# Mutating a helical minibinder against Arabidopsis PHF5A

The target was PHD finger-like domain-containing protein 5A (PHF5A) from Arabidopsis thaliana.

Target sequence: MAKHHPDLIMCRKQPGIAIGRLCEKCDGKCVICDSYVRPCTLVRICDECNYGSFQGRCVICGGVGISDAYYCKECTQQEKDRDGCPKIVNLGSAKTDLFYERKKYGFKKR

Starting binder, 81 residues: SPEEEIAVVRTLIEMYRELLEFAKEKRRELIRMRREYERRGLEEDREDLAWVKYRIRKTEQRMREYRQEIRDLQRELRELQ

Here is the predicted structure of the unmutated complex.
Amino acid sequence: MAKHHPDLIMCRKQPGIAIGRLCEKCDGKCVICDSYVRPCTLVRICDECNYGSFQGRCVICGGVGISDAYYCKECTQQEKDRDGCPKIVNLGSAKTDLFYERKKYGFKKR
Amino acid sequence: SPEEEIAVVRTLIEMYRELLEFAKEKRRELIRMRREYERRGLEEDREDLAWVKYRIRKTEQRMREYRQEIRDLQRELRELQ
């Protein structure tokens, strides 16, 4: 919450096997503390956050995911990687929705 | 409608251009980090240097992909107009 936007909250549901993603802007950030330290533990997200058009979206901002998300060593040592799905429950953007819709249904105009 | 398709393609081009600009910025930052590690030449930096080199490689790969997507979308836009 305080690390991203005060009005955003994390999902905290039970993580599944899906690995969280980060967008170009967020690439390199720990999903908890926003530090740019070397990764320690891969982020897993819950099945609901990995469902349908939400698959592959950035854990932090909801944008187009391009790299794996992680927790840094310090957050892992503090067991903050065990507090459930860290995906920010947020409103998607119309542009990001369009990107994934076009990618998924690329033959819509045909 | 053709107008809606044109708007969609223009939006996608804008999104890939943003991704490309962020990737360029990230690449410059990573190259600066790589040069500093190489200048220091410290064994203790070995894993960090390898990580930075890996991220540079992956970032350059994504930049190539974004450029190709922009070219493909620009071609599609011309066909719609």
């Amino acid at each position: 919450m305080a690390k991203h936007h005060p009005d955003l909250i994390m999902c905290r549901k039970q993580p599944g096997i899906a690995i969280g993603r980060l967008c170009e802007k967020c690439d390199g950030k720990c999903v908890i503390c926003d530090s740019y330290v070397r990764p320690c533990t891969l982020v897993r997200i819950c099945d609901e956050c990995n469902y349908g058009s939400f698959q592959g979206r950035c854990v932090i901002c909801g944008g187009v995911g391009i790299s794996d998300a992680y927790y840094c060593k310090e957050c892992t040592q503090q067991e903050k990687d065990r507090d459930g799905c860290p995906k920010i429950v947020n409103l998607g953007s119309a542009k990001t929705d369009l990107f994934y819709e076009r990618k998924k249904y690329g033959f819509k105009k045909r | 409608s053709p107008e809606e398709e044109i708007a969609v393609v223009r939006t996608l081009i804008e999104m890939y251009r943003e991704l490309l600009e962020f990737a360029k910025e990230k690449r410059r930052e990573l190259i600066r980090m790589r040069r500093e590690y190489e200048r220091r030449g410290l064994e203790e930096d070995r894993e960090d240097l390898a990580w930075v080199k890996y991220r540079i490689r992956k970032t350059e790969q994504r930049m190539r992909e974004y450029r190709q997507e922009i070219r493909d979308l620009q071609r599609e836009l011309r066909e719609l107009q």

The site included a charged stretch of the target (Glu24, Lys25, Asp27), a loop carrying Arg38 and Pro39, and a helix bearing Phe99 and Arg102. Two binder helices lay against it. All structures and effects below came from a structural model, so they are plausible predictions that have not been measured.

## Round 1: L19M

Leu19, on the binder's first helix, rested against target Glu24. Introducing L19M raised predicted affinity, making this the running best. Met19 contacted target Val64 instead, perhaps because an unbranched, flexible chain could reach that nonpolar spot.

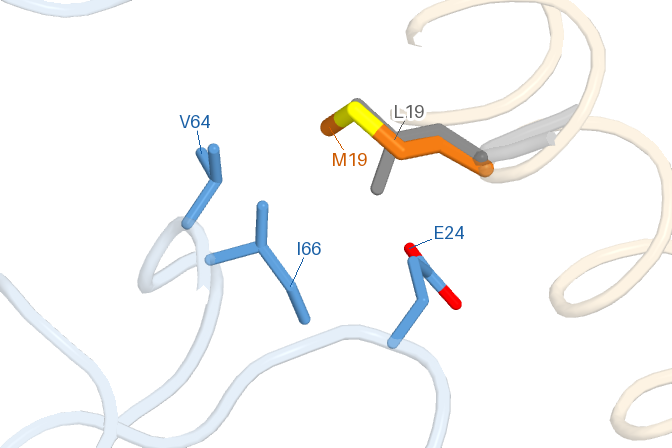
L19M near target Glu24, Val64 and Ile66, with the old side chain gray, the new one orange and target residues blue. These views use one predicted model apiece and draw its polar contacts as dashes; the text goes by what most predictions agree on, which may be fewer bonds.

## Round 2: E29I+W51Y

Binder Glu29 had no steady contact, while Trp51, on the second helix, covered target Arg38, Pro39 and Tyr70. When binding was modelled, the pair helped slightly and was kept. Ile29 also found no partner, and Tyr51 lost Tyr70. Binder Lys26 gained salt bridges to target Glu24 and Asp27, but neither mutation could be credited alone.

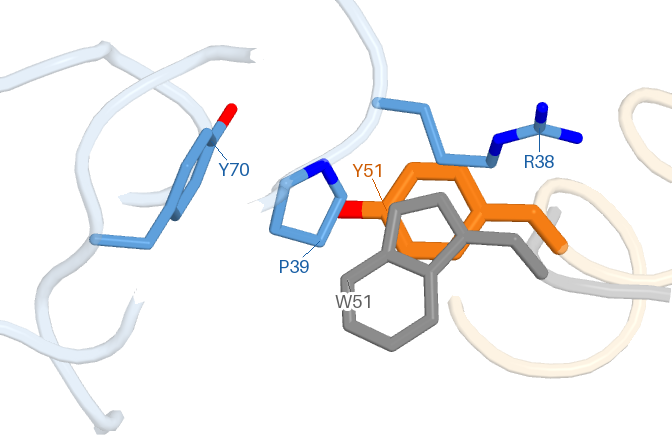
W51Y beside target Arg38, Pro39 and Tyr70.

## Round 3: M19L+Y51W

Binder Met19 touched target Val64, and Tyr51 lay on target Arg38 and Pro39. Honestly, this double reversion looked like a large step backward in the model. Leu19 only grazed target Glu24, although Trp51 regained target Tyr70. Given round 1, losing methionine probably contributed.

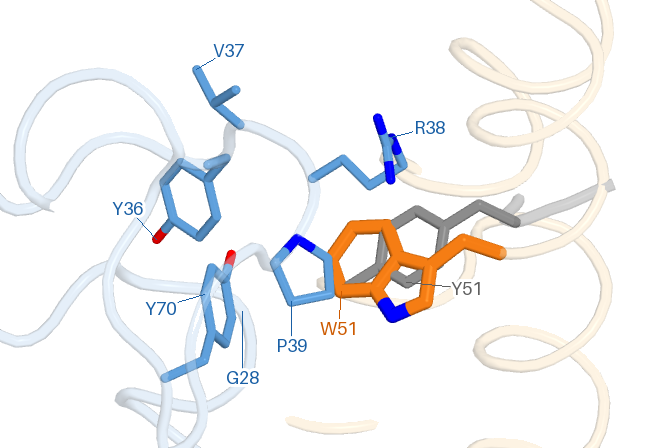
Y51W among target Arg38, Pro39 and Tyr70.

## Round 4: F22D

Phe22, on the binder's first helix, leaned on target Glu24 and Lys25. The F22D variant was expected to bind slightly more weakly than the running best. Asp22 kept both contacts and added a salt bridge to Lys25, but binder Lys26 lost its own bridges, possibly offsetting that gain.

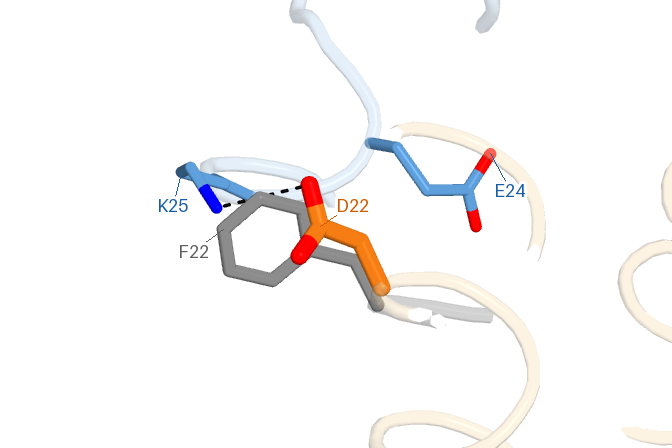
F22D next to target Glu24 and Lys25.

## Round 5: L12F

Binder Leu12 sat against target Phe99 and Arg102. The predicted call on L12F: no difference, so leucine stayed. The ring also reached target Leu98 and Phe107, while salt bridges elsewhere were traded. Extra bulk apparently bought nothing overall.

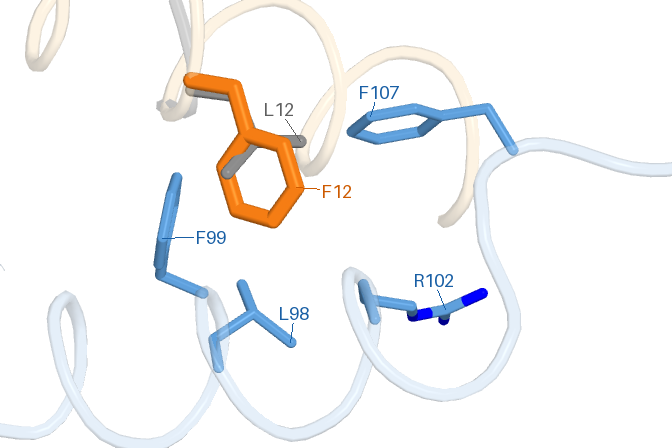
L12F among target Leu98, Phe99, Arg102 and Phe107.

## Round 6: M19R+K24I

Binder Met19 contacted target Val64, and binder Lys24 had no steady partner. With M19R+K24I applied, predicted binding was greatly reduced. Arg19 lay against target Glu24 and Ile66 without forming a salt bridge, and Ile24 made no lasting contact. An unpaired charge in a partly nonpolar spot was one plausible cause.

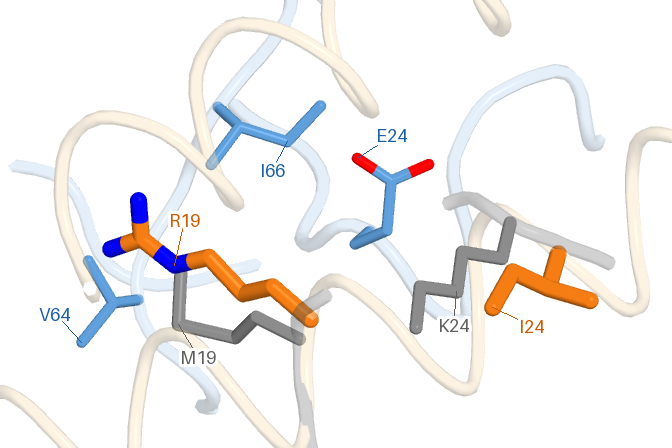
M19R+K24I with target Glu24, Val64 and Ile66.

## Round 7: K24I+R55F

Binder Lys24 was unengaged, whereas Arg55 held target Asp27 through a salt bridge and a backbone hydrogen bond. Introducing K24I+R55F lowered computed affinity. Phe55 merely rested on target Asp27 and Gly28. A ring may have suited that acidic loop poorly, though a cost from Ile24 could not be excluded.

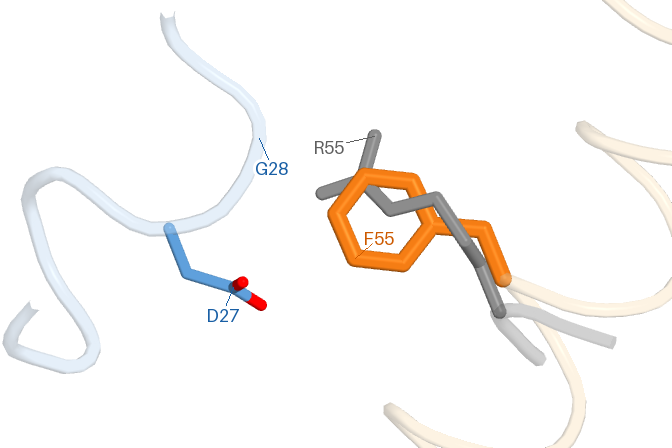
R55F beside target Asp27 and Gly28.

## Round 8: M15R+A23K

On the binder's first helix, Met15 touched target Lys95 and Phe99, and Ala23 touched target Glu24. Binding was computed for the pair, which hurt it. Arg15 kept only Phe99 and the binder shifted. Lys23 formed a salt bridge to Glu24 as binder Lys26 lost one, suggesting that the lysines competed for a partner.

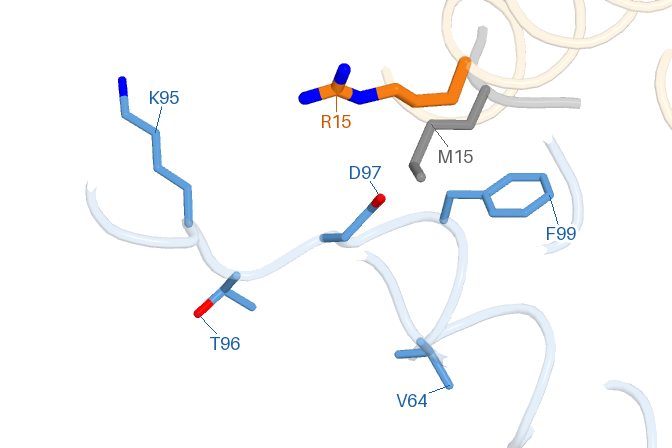
M15R near target Val64, Lys95 and Phe99.

## Round 9: R55T+E76Q

Both old residues made salt bridges from the binder's second helix, Arg55 to target Asp27 and Glu76 to target Arg102. Frankly, the prediction looked like a major setback. Thr55 had no steady contact, Gln76 only brushed target Lys109, and the binder moved. Removing two widely spaced anchors without replacement may have unsettled it.

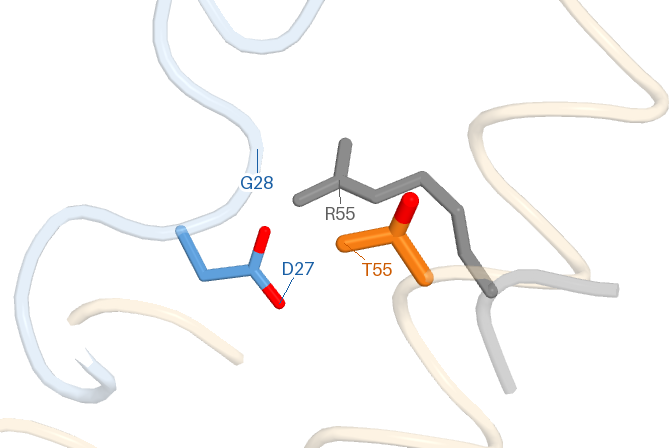
R55T near target Asp27 and Gly28.

## Round 10: Y51W+R55M

Binder Tyr51 lay on target Arg38 and Pro39, and Arg55 paired with target Asp27. This variant was predicted to bind slightly more strongly than the running best, and replaced it. In a shifted pose, Trp51 kept those loop contacts and hydrogen-bonded to the backbone of target Tyr36, while Met55 settled on target Gly28. Together, these may have repaid the lost salt bridge.

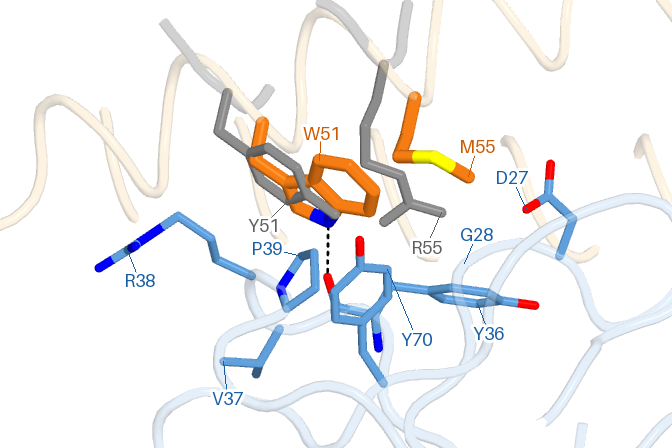
Y51W+R55M with target Asp27, Gly28, Tyr36, Arg38 and Pro39.

## Round 11: L12I+W51F

Binder Leu12 touched target Arg102, and Trp51 engaged target Tyr36, Arg38 and Pro39. The model's call: no difference, and the pair was dropped. Ile12 moved to target Phe99. Phe51 lost the hydrogen bond but added target Val37, perhaps an even trade.

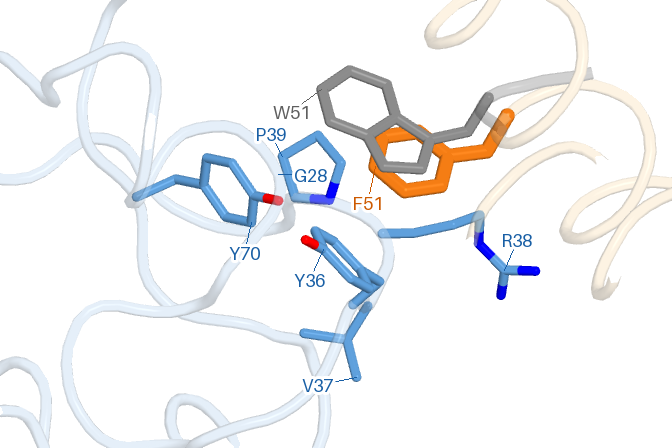
W51F along target Tyr36, Val37, Arg38 and Pro39.

## Round 12: F22A

Binder Phe22 now contacted only target Lys25. With F22A applied, modelled binding was maintained, though the mutation was not kept. Alanine still reached Lys25 as the binder shifted, suggesting that the ring was dispensable.

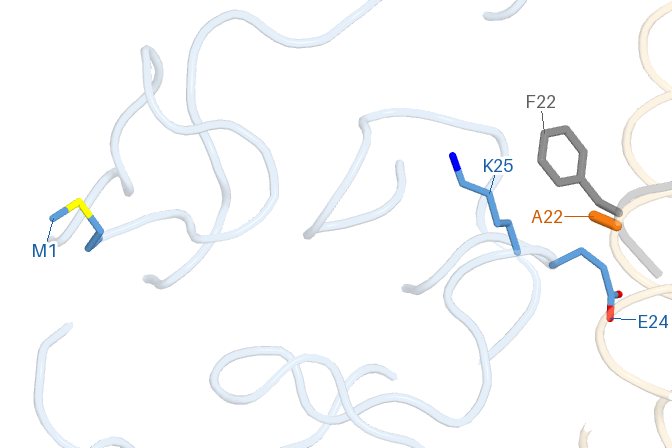
F22A near target Met1, Glu24 and Lys25.

## Round 13: R62K+Y66R

Binder Arg62 formed salt bridges with target Glu24 and Asp27, and binder Tyr66 hydrogen-bonded to that same glutamate. Introducing both mutations left predicted affinity about level, and the running best stood. Lys62 lost the bridges, but Arg66 made one to Glu24, which may have compensated.

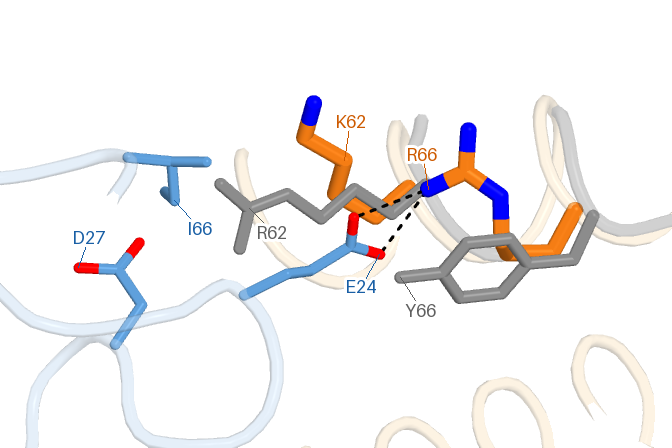
R62K+Y66R beside target Glu24, Asp27 and Ile66.

## Round 14: W51Y+K58R

Binder Trp51 bonded to the backbone of target Tyr36, and Lys58 paired with target Asp27. In the model, this combination hurt binding. Arg58 kept the salt bridge, while Tyr51 bonded to target Tyr70 instead. The binder shifted and its Lys26 lost hydrogen bonds to the target backbone. Since tyrosine was acceptable in round 2, context probably mattered.

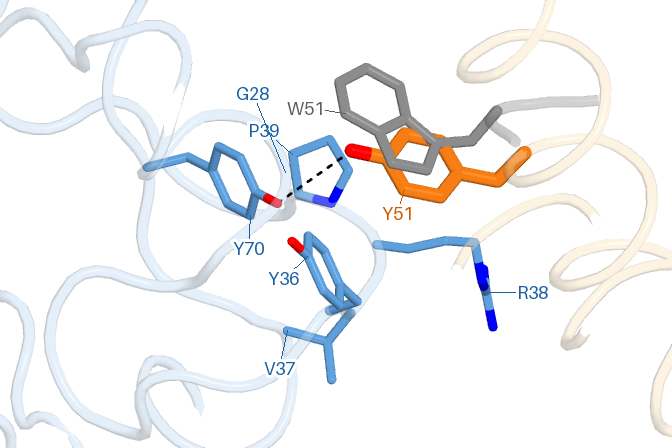
W51Y among target Tyr36, Arg38, Pro39 and Tyr70.

## Round 15: P2Q

Pro2, at the start of the binder's first helix, had no steady contact. Honestly, P2Q looked like a wash in the prediction, and it was not adopted. Gln2 found no partner either, as might be expected so far from the target.

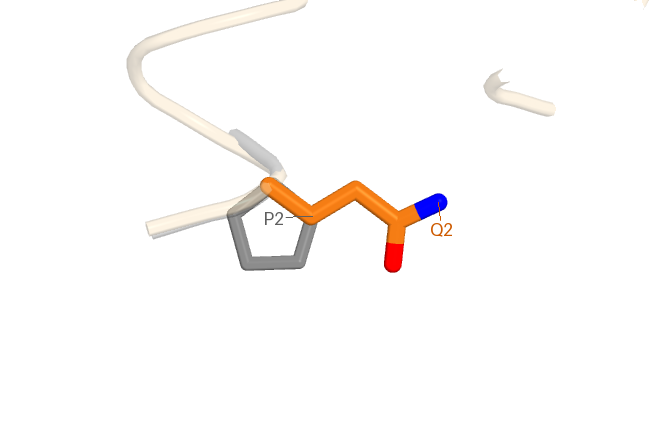
P2Q, with the old binder laid onto the new pose and no target residue close enough to draw.

## Round 16: P2D+Y16I

Binder Pro2 was free, and Tyr16 just grazed target Lys103. The variant was expected to bind more weakly than the running best. Yet Asp2 gained a salt bridge to target Arg110 and Ile16 met target Phe99, so the new contacts did not explain the loss.

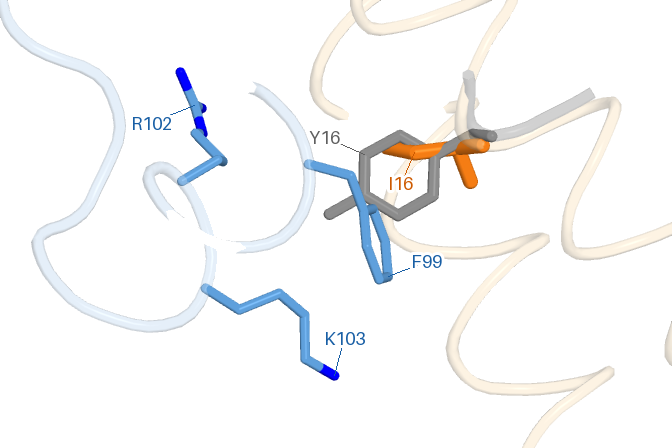
Y16I near target Phe99, Arg102 and Lys103.

## Round 17: M19R+W51F

Binder Met19 now lay on target Glu24 and Lys25, and Trp51 held target Tyr36, Arg38 and Pro39. The computed call: far worse. Arg19 only skimmed the target, Phe51 lacked the hydrogen bond, and binder Met15 left target Phe99. Because W51F was tolerated in round 11, arginine was the likelier culprit.

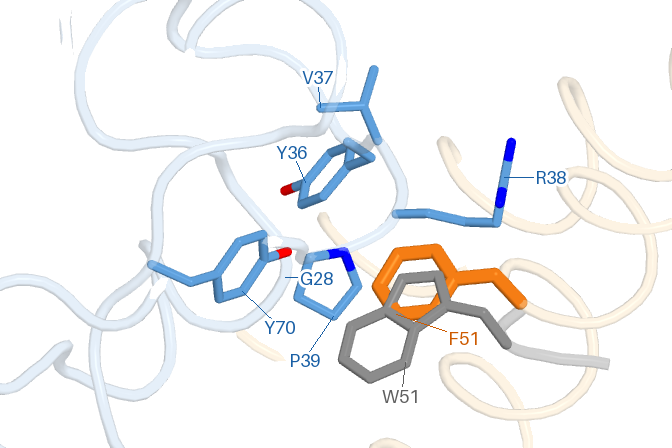
W51F beside target Tyr36, Val37, Arg38 and Pro39.

## Round 18: M19L+F22Y

Binder Met19 and Phe22 shared target Lys25, with Met19 also on target Glu24. With both mutations applied, predicted binding was slightly reduced. Leu19 touched target Lys25 and Phe99, while Tyr22 added target Met1 and Ala2, possibly softening the loss of methionine.

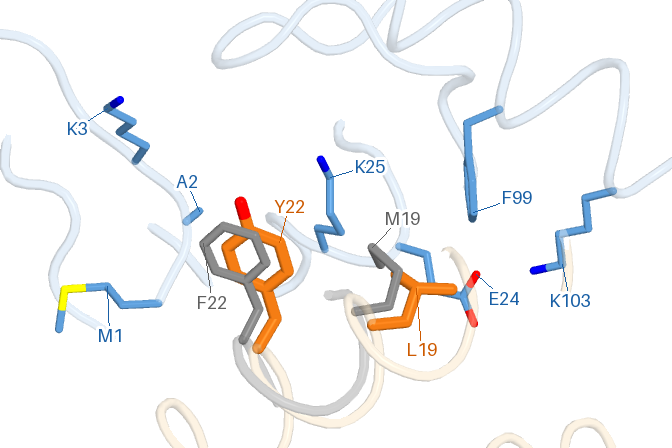
M19L+F22Y with target Met1, Ala2, Glu24, Lys25 and Phe99.

## The final design and what the target wants

The overall best came from round 10 and was predicted to bind far better than the start. It carried L19M+E29I+R55M, with Trp51 restored.

Final sequence: SPEEEIAVVRTLIEMYREMLEFAKEKRRILIRMRREYERRGLEEDREDLAWVKYMIRKTEQRMREYRQEIRDLQRELRELQ

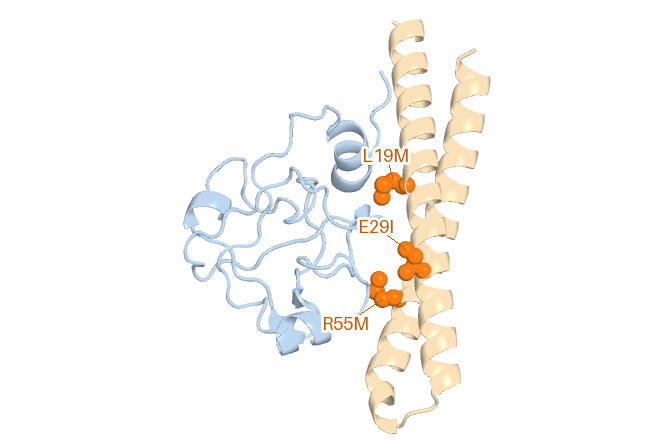
The final complex, with the target pale blue, the binder pale orange and side chains that differ from the start as orange spheres.

On the binder's first helix, the predictions favored a largely nonpolar face, with flexible methionine at position 19 as the only gain shown in isolation. In the final model, Leu12 and Met15 met target Arg102 and Phe99, while binder Ile29, Leu30 and Met33 gathered on target Tyr36. Binder Lys26 bonded to the target backbone.

On the second helix, they favored an aromatic residue at 51 over target Arg38 and Pro39, best as tryptophan together with Met55. Complementary charges flanked this pair: binder Glu47 and Asp48 faced target Arg38, and binder Lys58 and Arg62 faced the target's Glu24 and Asp27 patch.

Binder positions 12 and 22 tolerated other nonpolar side chains without benefit. The predictions argued against arginine at 19 and, less firmly, at 15, and against phenylalanine or threonine at 55, although each of those warnings came from paired mutations.